# Mutating a minibinder against a bacterial response regulator receiver protein

Target sequence: MEKKSILIIDDDPLTCTVIKNHLRNSMYTSTCLRKGTTASELLFRTPDDFSLIFLDRVLPDIDSSALLKSLKTHPTLRAIPVIMITANAEKSEKINAFQNGIYDLLMKPLDKKLLLLVIKRALEDSRNLVLC

Starting binder: SAELRADLRAALAANGGSVDAFLEDVFKKYGMYRLLPYISEDSYNDFIATSRAVDTSDPLDVEYLVDLFTVFREYALEKKAEAEAQ

Predicted structure:
């Protein structure tokens, strides 16, 4: 069975540790990057490598909203569901993120059951759009 | 390192698998309280809440807790080094 590959973009290495643990023995694999510029370079170079992106709201080097917009304007990358991760967000920040095309938003600390549910939903919804 | 991981397993066992007691001991032993000013409130709270959710009766989850502390400590040291270089 072919595993789905997930990209995790968060400067806090705890996020990588948590998600990899929650995905242990799942059908998913994951790659962690701590900087938005590195993630952008990888995604644009290999746009077919990942099926889902976790994106932290705050990155040390670039505006995560700008990264999101660049992905959603790209003909291939726009199809990849983006799930935003945050410790805190005001209502206006949540609305803006959804307007910019995130699939969903998750609050830290990341619950295992909710994480797996959102991944499954995002991948199913992505697959259904392609088929239609 | 292998030595750090062994010490962390021993500290958890010495505390009867209690995460709160474990964290207090290792925070003292590894000087973590002096590192906290370099760590954001959100990162600290995420680490504490995540650690408290670990079921230490499962050996795989003991390794996960060891990973969480190790990664948190390394990140705190990195942030301190960044602040001192400025």
């Amino acid at each position: 069975m072919e595993k789905k590959s997930i990209l995790i973009i968060d400067d806090d290495p705890l996020t990588c540790t948590v998600i990899k643990n929650h995905l242990r023995n799942s059908m998913y694999t994951s790659t962690c990057l701590r900087k938005g510029t590195t993630a952008s370079e990888l995604l644009f170079r290999t746009p077919d490598d990942f099926s889902l992106i976790f994106l932290d709201r705050v990155l040390p080097d670039i505006d995560s909203s700008a990264l999101l917009k660049s992905l959603k304007t790209h003909p291939t990358l726009r199809a990849i569901p983006v799930i935003m991760i945050t410790a805190n967000a005001e209502k206006s920040e949540k609305i803006n993120a959804f307007q910019n095309g995130i699939y969903d938003l998750l609050m830290k600390p990341l619950d295992k059951k909710l994480l797996l549910l959102v991944i499954k939903r995002a991948l199913e919804d992505s697959r259904n759009l392609v088929l239609c | 390192s292998a030595e750090l991981r062994a010490d962390l397993r021993a500290a958890l066992a010495a505390n009867g698998g209690s995460v709160d007691a474990f964290l207090e001991d290792v925070f003292k032993k590894y000087g973590m309280y002096r590192l906290l000013p370099y760590i954001s409130e959100d990162s600290y709270n995420d680490f504490i809440a995540t650690s408290r959710a670990v079921d230490t009766s499962d050996p795989l989850d003991v390794e996960y807790l060891v990973d969480l502390f190790t990664v948190f400590r390394e990140y705190a040291l990195e942030k301190k080094a960044e602040a001192e270089a400025q």

All structures and outcomes here are computed predictions, not laboratory measurements.

## Step 1: T50N

Q: The binder's Thr50, in helix 4, only grazes target Val18 and Pro109. Is T50N bad news for predicted binding?

A: No, it's good news. Asn50 rests against Val18, and binder Asp46 no longer sits close to the like-charged target Asp12. Either change may help. This design becomes the parent, the best so far, on which further mutations are made.

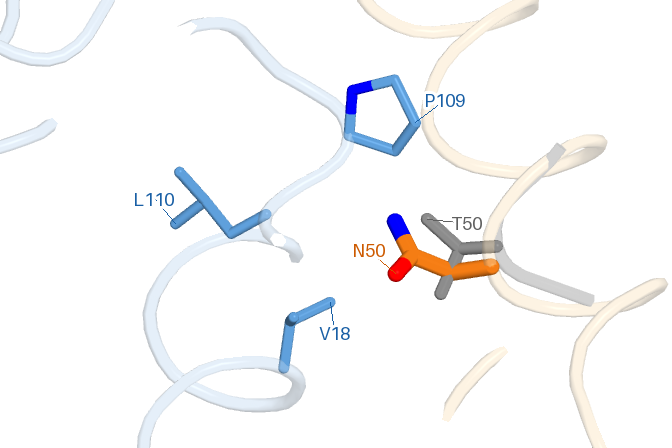
T50N with target Val18, Pro109 and Leu110; in the close-ups, the old side chain is gray, the new one orange and target residues blue. The close-ups each come from a single predicted structure, whose polar contacts are dashed; the text goes by what most predictions agree on, which may be fewer bonds.

## Step 2: S43L

Q: Binder Ser43, in helix 4, hydrogen-bonds to target Asp12. Does S43L damage the modelled interface?

A: Yes, predicted binding suffers greatly. Leucine cannot replace the bond and only brushes Asp12 and Leu14. Binder Lys79 also loses its salt bridge to target Asp11, suggesting wider disruption. The parent stays.

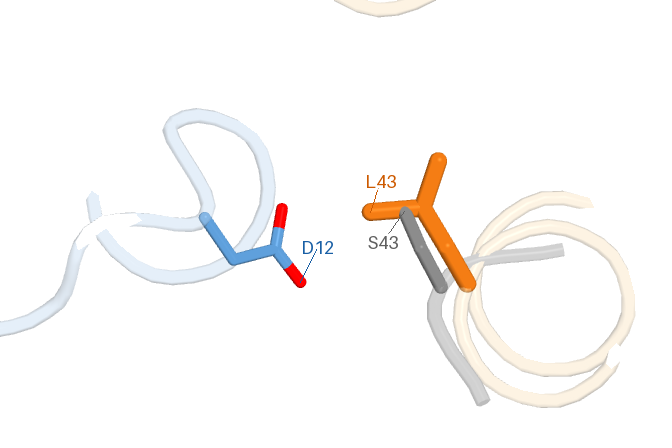
S43L with target Asp12.

## Step 3: D67E/E78D

Q: In binder helix 5, Asp67 grazes target Thr17 and Glu78 forms a salt bridge with target Arg34. Should D67E/E78D leave predicted binding intact, or change it?

A: Change it, for the worse. Glu67 lies against Thr17, but the shorter Asp78 hardly reaches Arg34. The lost bridge may outweigh the added contact, though this pair cannot separate the two. Neither mutation is kept.

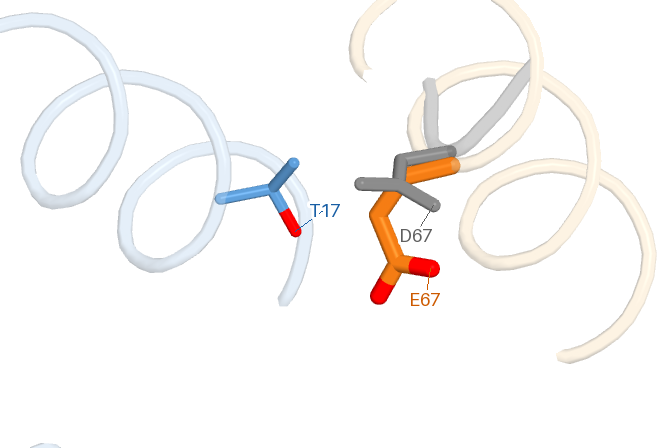
D67E with target Thr17.

## Step 4: Y75F

Q: Binder Tyr75, in helix 5, hydrogen-bonds to target Asp11 and contacts Asp12, Pro13 and Arg34. Does Y75F favour or disfavour predicted binding?

A: It favours binding in the model. Phe75 keeps only the Asp12 and Pro13 contacts, so the ring appears to matter more than the hydroxyl. The contacts do not explain the gain itself. Phe75 joins Asn50 in the parent.

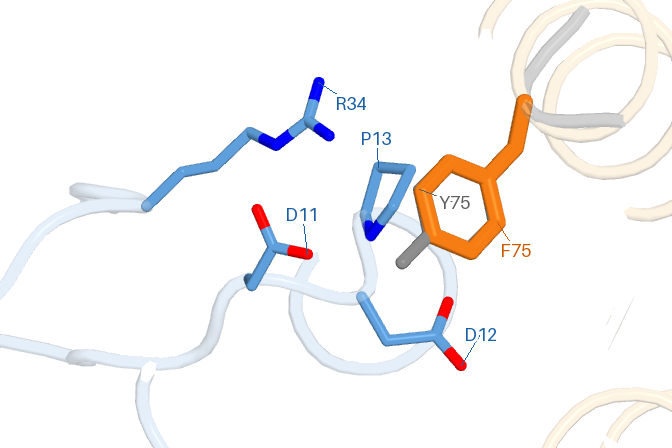
Y75F with target Asp11, Asp12, Pro13 and Arg34.

## Step 5: F47L/F75V

Q: Binder Phe47, in helix 4, leans on target Leu14, while Phe75 covers Asp12 and Pro13. Is F47L/F75V bad news for predicted binding?

A: Yes, very bad news. Leu47 still meets Leu14, but Val75 reaches only Pro13, and binder Asp46 loses target Lys108. Smaller side chains probably fill the interface less well, though neither can be singled out. Both are discarded.

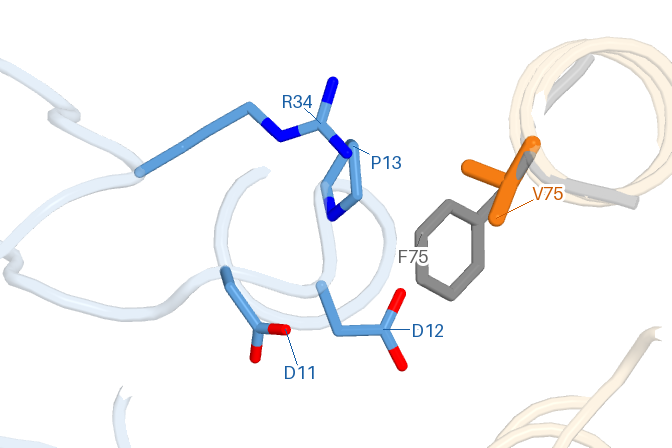
F75V with target Asp11, Asp12, Pro13 and Arg34.

## Step 6: S43G

Q: The parent's Ser43 donates a hydrogen bond to target Asp12. Does S43G harm the computed interface?

A: Yes, predicted binding falls sharply. Gly43 makes no lasting target contact. Since removing the side chain hurts as enlarging it did, the hydroxyl is probably what counts. Serine stays.

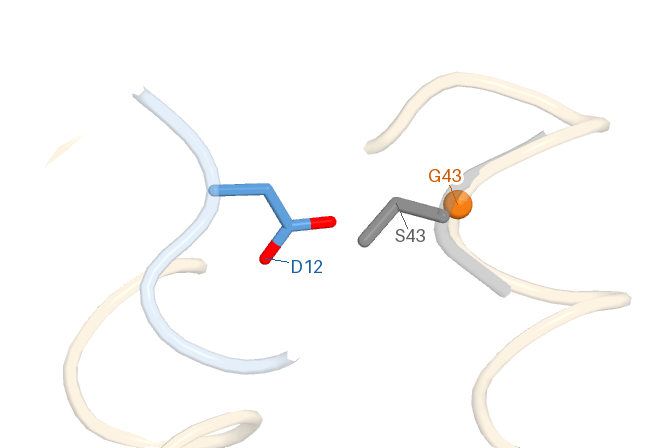
S43G with target Asp12.

## Step 7: F75N

Q: Binder Phe75 lies over target Asp12 and Pro13. Should I expect F75N to preserve predicted binding, or alter it?

A: Alter it, for the worse. Asn75 keeps Pro13 and hydrogen-bonds to target Arg34, but loses Asp12, while binder Lys79 now sits near that positively charged arginine. The new bond seems a poor trade for the ring, and the parent is unchanged.

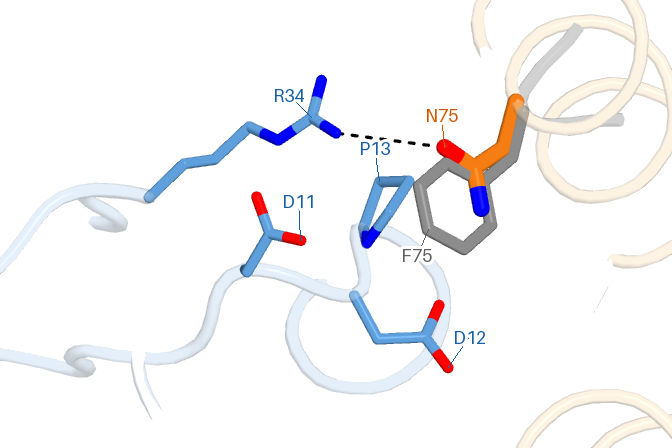
F75N with target Asp11, Asp12, Pro13 and Arg34.

## Step 8: F75D

Q: Starting again from the binder's Phe75, against target Asp12 and Pro13, does F75D favour or disfavour predicted binding?

A: It strongly disfavours it. The modelled placement is too uncertain to read contacts from. Plausibly, losing the ring and putting negative charge near target Asp11 and Asp12 both cost something. Phe75 remains.

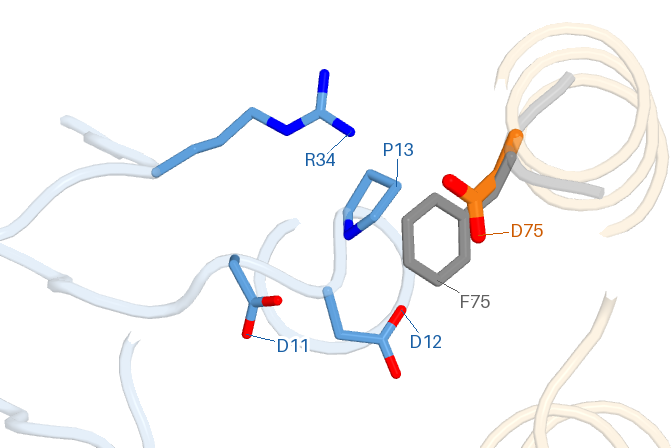
F75D with target Asp11, Asp12, Pro13 and Arg34.

## Step 9: E78D

Q: Binder Glu78 pairs with target Arg34. Is E78D, on its own, bad news for predicted binding?

A: Yes, it's bad news. Asp78 has the same charge but no steady hold on the target. Being one carbon shorter apparently puts the salt bridge out of reach, which may also explain step 3. Glu78 is retained.

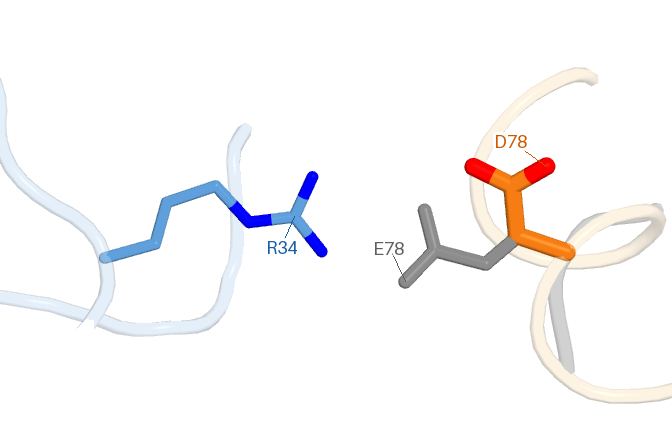
E78D with target Arg34.

## Step 10: L60D/Y64F

Q: In binder helix 5, Leu60 touches target Arg24 and forms a backbone hydrogen bond with it, while Tyr64 spans Thr17, Val18 and Asn21. Does L60D/Y64F damage the modelled interface?

A: Yes, binding likely suffers. Asp60 trades the backbone bond for a salt bridge, and Phe64 keeps tyrosine's partners. Target Leu14 shifts from binder Asp46 and Leu68 to Val71 and Phe72. That rearrangement may be costly, but neither mutation can be blamed alone. The parent stands.

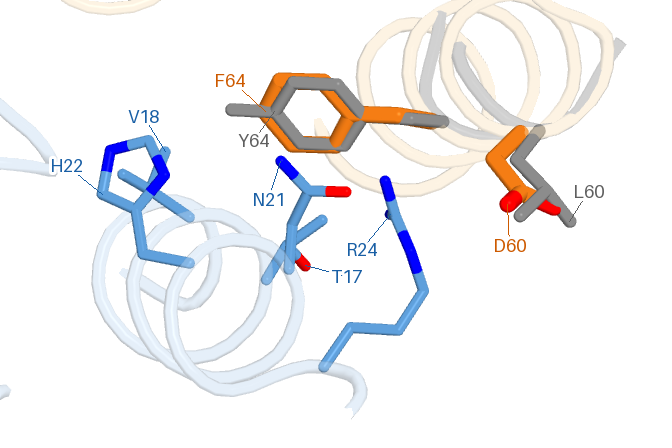
L60D/Y64F with target Thr17, Val18, Asn21, His22 and Arg24.

## Step 11: N50Q

Q: Binder Asn50 rests against target Val18. Should N50Q leave predicted binding intact, or change it?

A: Change it, for the worse. Gln50 keeps Val18, adds Pro109 and hydrogen-bonds to the target's Leu110 backbone, yet binder Leu68 loses target Thr17. The longer side chain may nudge the binder out of its best fit. Asn50 stays.

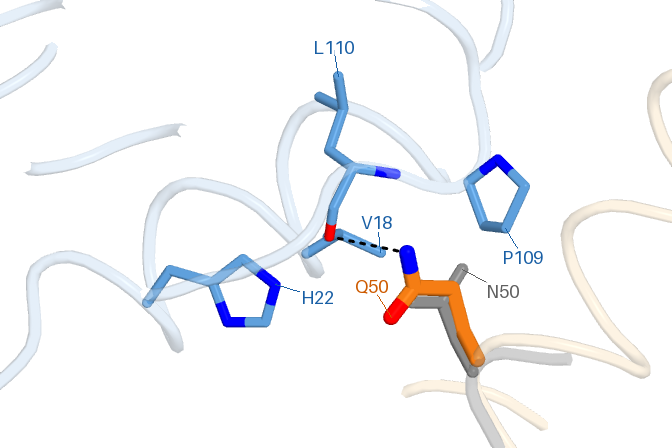
N50Q with target Val18, His22, Pro109 and Leu110.

## Step 12: Y64M

Q: Binder Tyr64 lies across target Thr17, Val18 and Asn21. Does Y64M help or hinder predicted binding?

A: It hinders it greatly. Met64 holds only Asn21, binder Leu68 loses Thr17, and Leu60 loses its backbone bond to target Arg24. A flexible chain seems unable to replace a broad ring on this target helix. The mutation is dropped.

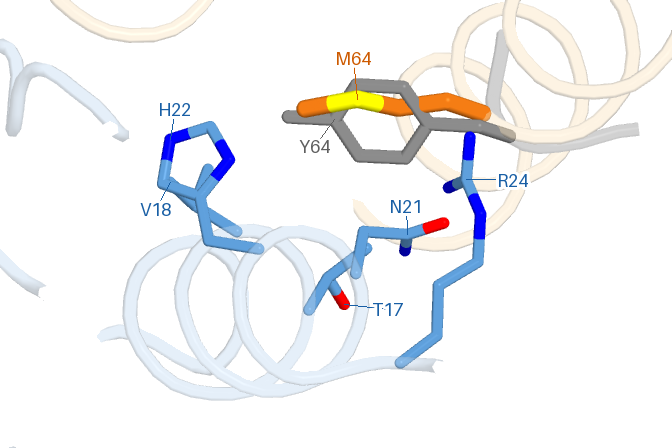
Y64M with target Thr17, Val18, Asn21, His22 and Arg24.

## Step 13: D46N

Q: Binder Asp46, in helix 4, contacts target Leu14 and Lys108. Is D46N bad news for predicted binding?

A: Yes, it is. Asn46 keeps both contacts, although binder Leu60 loses its backbone bond to target Arg24. With the shape so similar, the likely loss is electrostatic attraction to Lys108. Asp46 is kept.

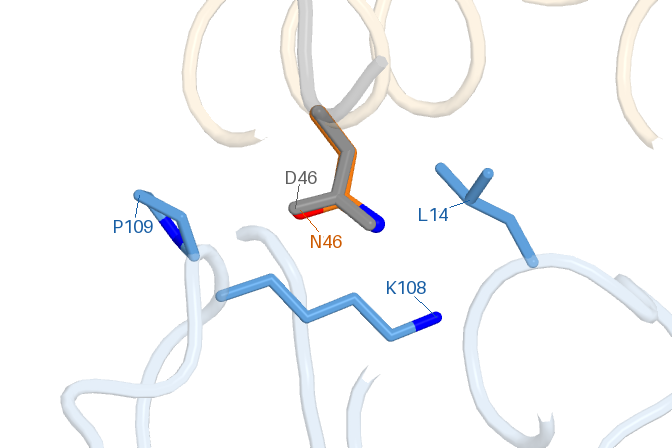
D46N with target Leu14, Lys108 and Pro109.

## Step 14: R34D/F75Y

Q: The binder's own Arg34, in helix 3, has no steady target contact, while Phe75 covers target Asp12 and Pro13. Does R34D/F75Y damage the modelled interface?

A: No, it likely benefits binding. Tyr75 keeps those contacts and regains its hydrogen bond to target Asp11, while Asp34 remains disengaged. Phenylalanine beat tyrosine in step 4, so the charge reversal may help indirectly, but it is never tested alone. Both mutations enter the parent.

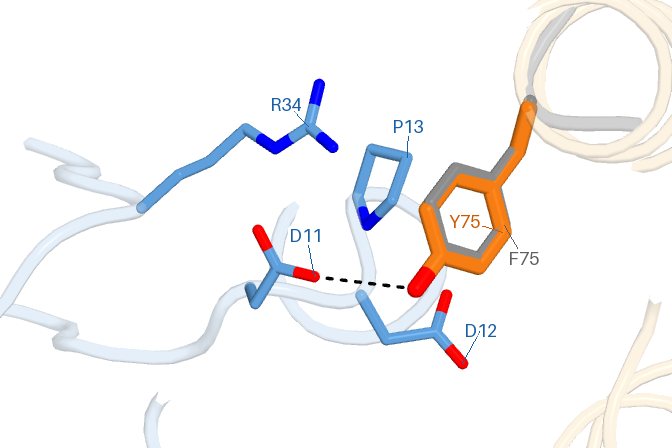
F75Y with target Asp11, Asp12, Pro13 and Arg34.

## Step 15: L60D/Y75D

Q: Binder Leu60 touches target Arg24, and Tyr75 engages Asp11, Asp12 and Pro13. Should L60D/Y75D preserve predicted binding, or alter it?

A: Alter it, for the worse. Asp60 still touches Arg24. Asp75 keeps Pro13 and forms a salt bridge with target Arg34, but lies near negative Asp12, and binder Lys79 loses its bridge to Asp11. Repulsion fits step 8, though L60D may contribute. Neither is adopted.

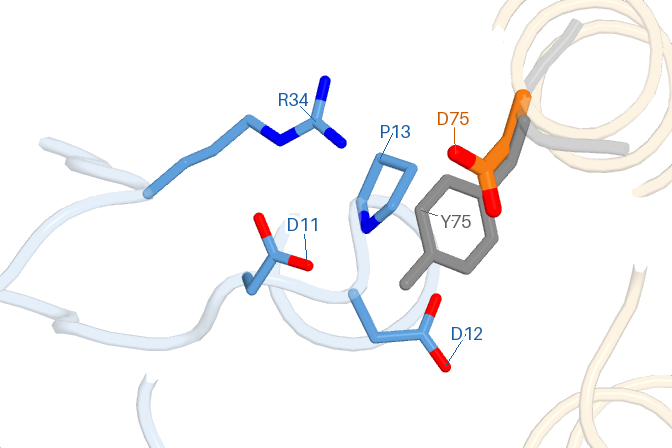
Y75D with target Asp11, Asp12, Pro13 and Arg34.

## Step 16: S43H

Q: In this parent too, Ser43 hydrogen-bonds to target Asp12. Does S43H favour or disfavour predicted binding?

A: It heavily disfavours it. His43 meets target Thr17 and Lys20 instead, and binder Asp46 loses target Lys108. The binder appears to shift once the bond to Asp12 is gone. The parent keeps serine.

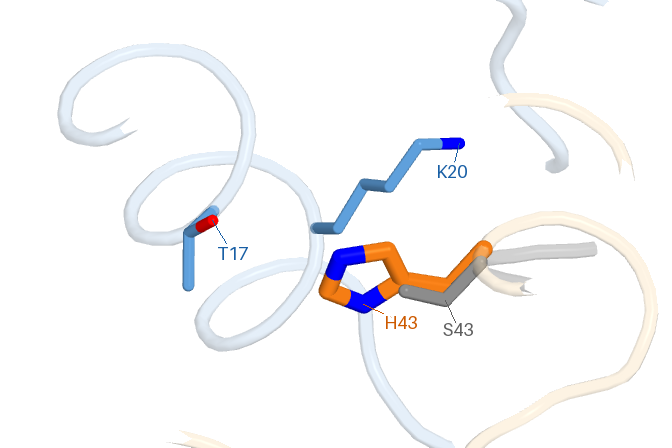
S43H with target Thr17 and Lys20, with the old binder superimposed on the new pose.

## Step 17: S43Y

Q: Binder Ser43 offers its hydroxyl to target Asp12. Is S43Y bad news for predicted binding?

A: Yes, though less so than the other replacements here. Tyr43 lies against Asp12 and Leu14 without the hydrogen bond, while binder Tyr75 loses Asp12 and Asp46 sits near its like charge. Ring contact may partly compensate for the missing bond. Ser43 stays.

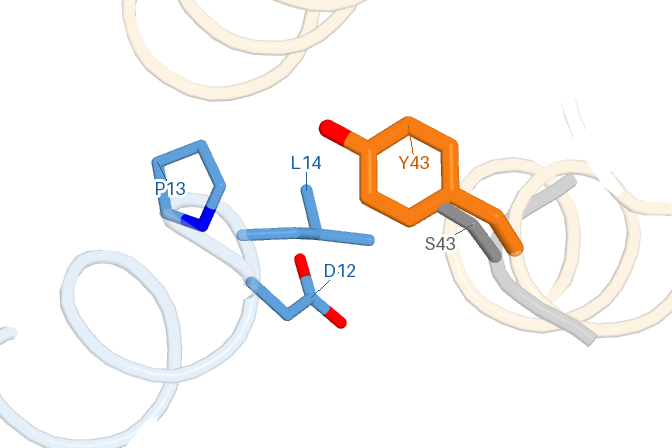
S43Y with target Asp12, Pro13 and Leu14.

## Step 18: L60A/D61N

Q: Binder Leu60 rests against target Arg24, and neighbouring Asp61 forms a salt bridge with it. Does L60A/D61N harm the computed interface?

A: Yes, binding likely suffers. Ala60 and Asn61 only skim Arg24. Losing bulk and charge together probably loosens this contact, though their shares are unknown. The parent is retained.

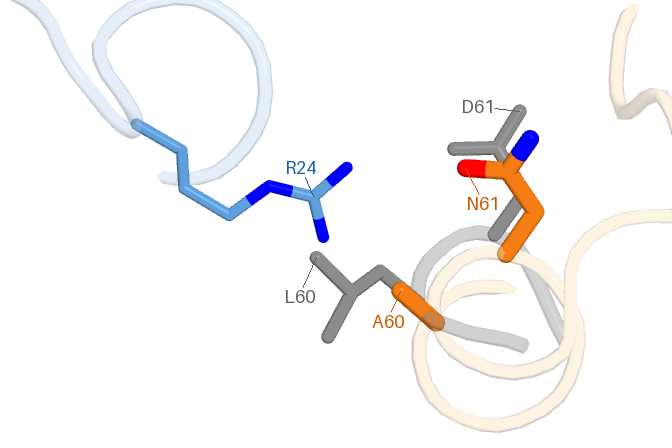
L60A/D61N with target Arg24.

## What this target wants

The best design comes from step 14 and is predicted to bind far better than the start. It carries R34D/T50N, with position 75 back at tyrosine.

Final binder: SAELRADLRAALAANGGSVDAFLEDVFKKYGMYDLLPYISEDSYNDFIANSRAVDTSDPLDVEYLVDLFTVFREYALEKKAEAEAQ

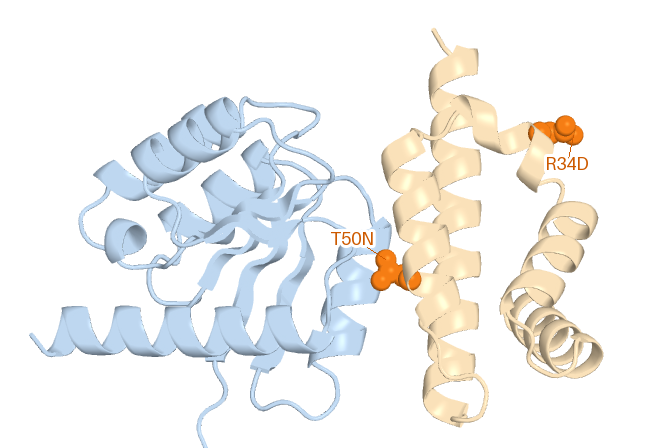
The final complex, with the target pale blue, the binder pale orange and side chains that differ from the start as orange spheres.

In binder helix 4, the predictions favour a small hydrogen-bond donor, Ser43, at target Asp12, a negative Asp46 near Lys108, and asparagine over threonine or glutamine at 50, against Val18. In helix 5, they favour a broad Tyr64 across target Thr17, Val18 and Asn21, and either phenylalanine or tyrosine at 75, over Asp12 and Pro13.

The preferred design also has hydrophobic Phe47, Leu68 and Val71 around target Pro13, Leu14 and Thr17, and binder Leu60 against target Arg24. Salt bridges join binder Asp61, Glu78 and Lys79 to target Arg24, Arg34 and Asp11, respectively. Of these residues, only Glu78 is changed alone, and its length appears to matter.

The predictions argue against replacing Ser43, giving up the rings at 64 and 75, neutralising Asp46, or putting an acid at 75 beside the target's aspartates. They also caution against extra polar bonds that come at the expense of the existing fit.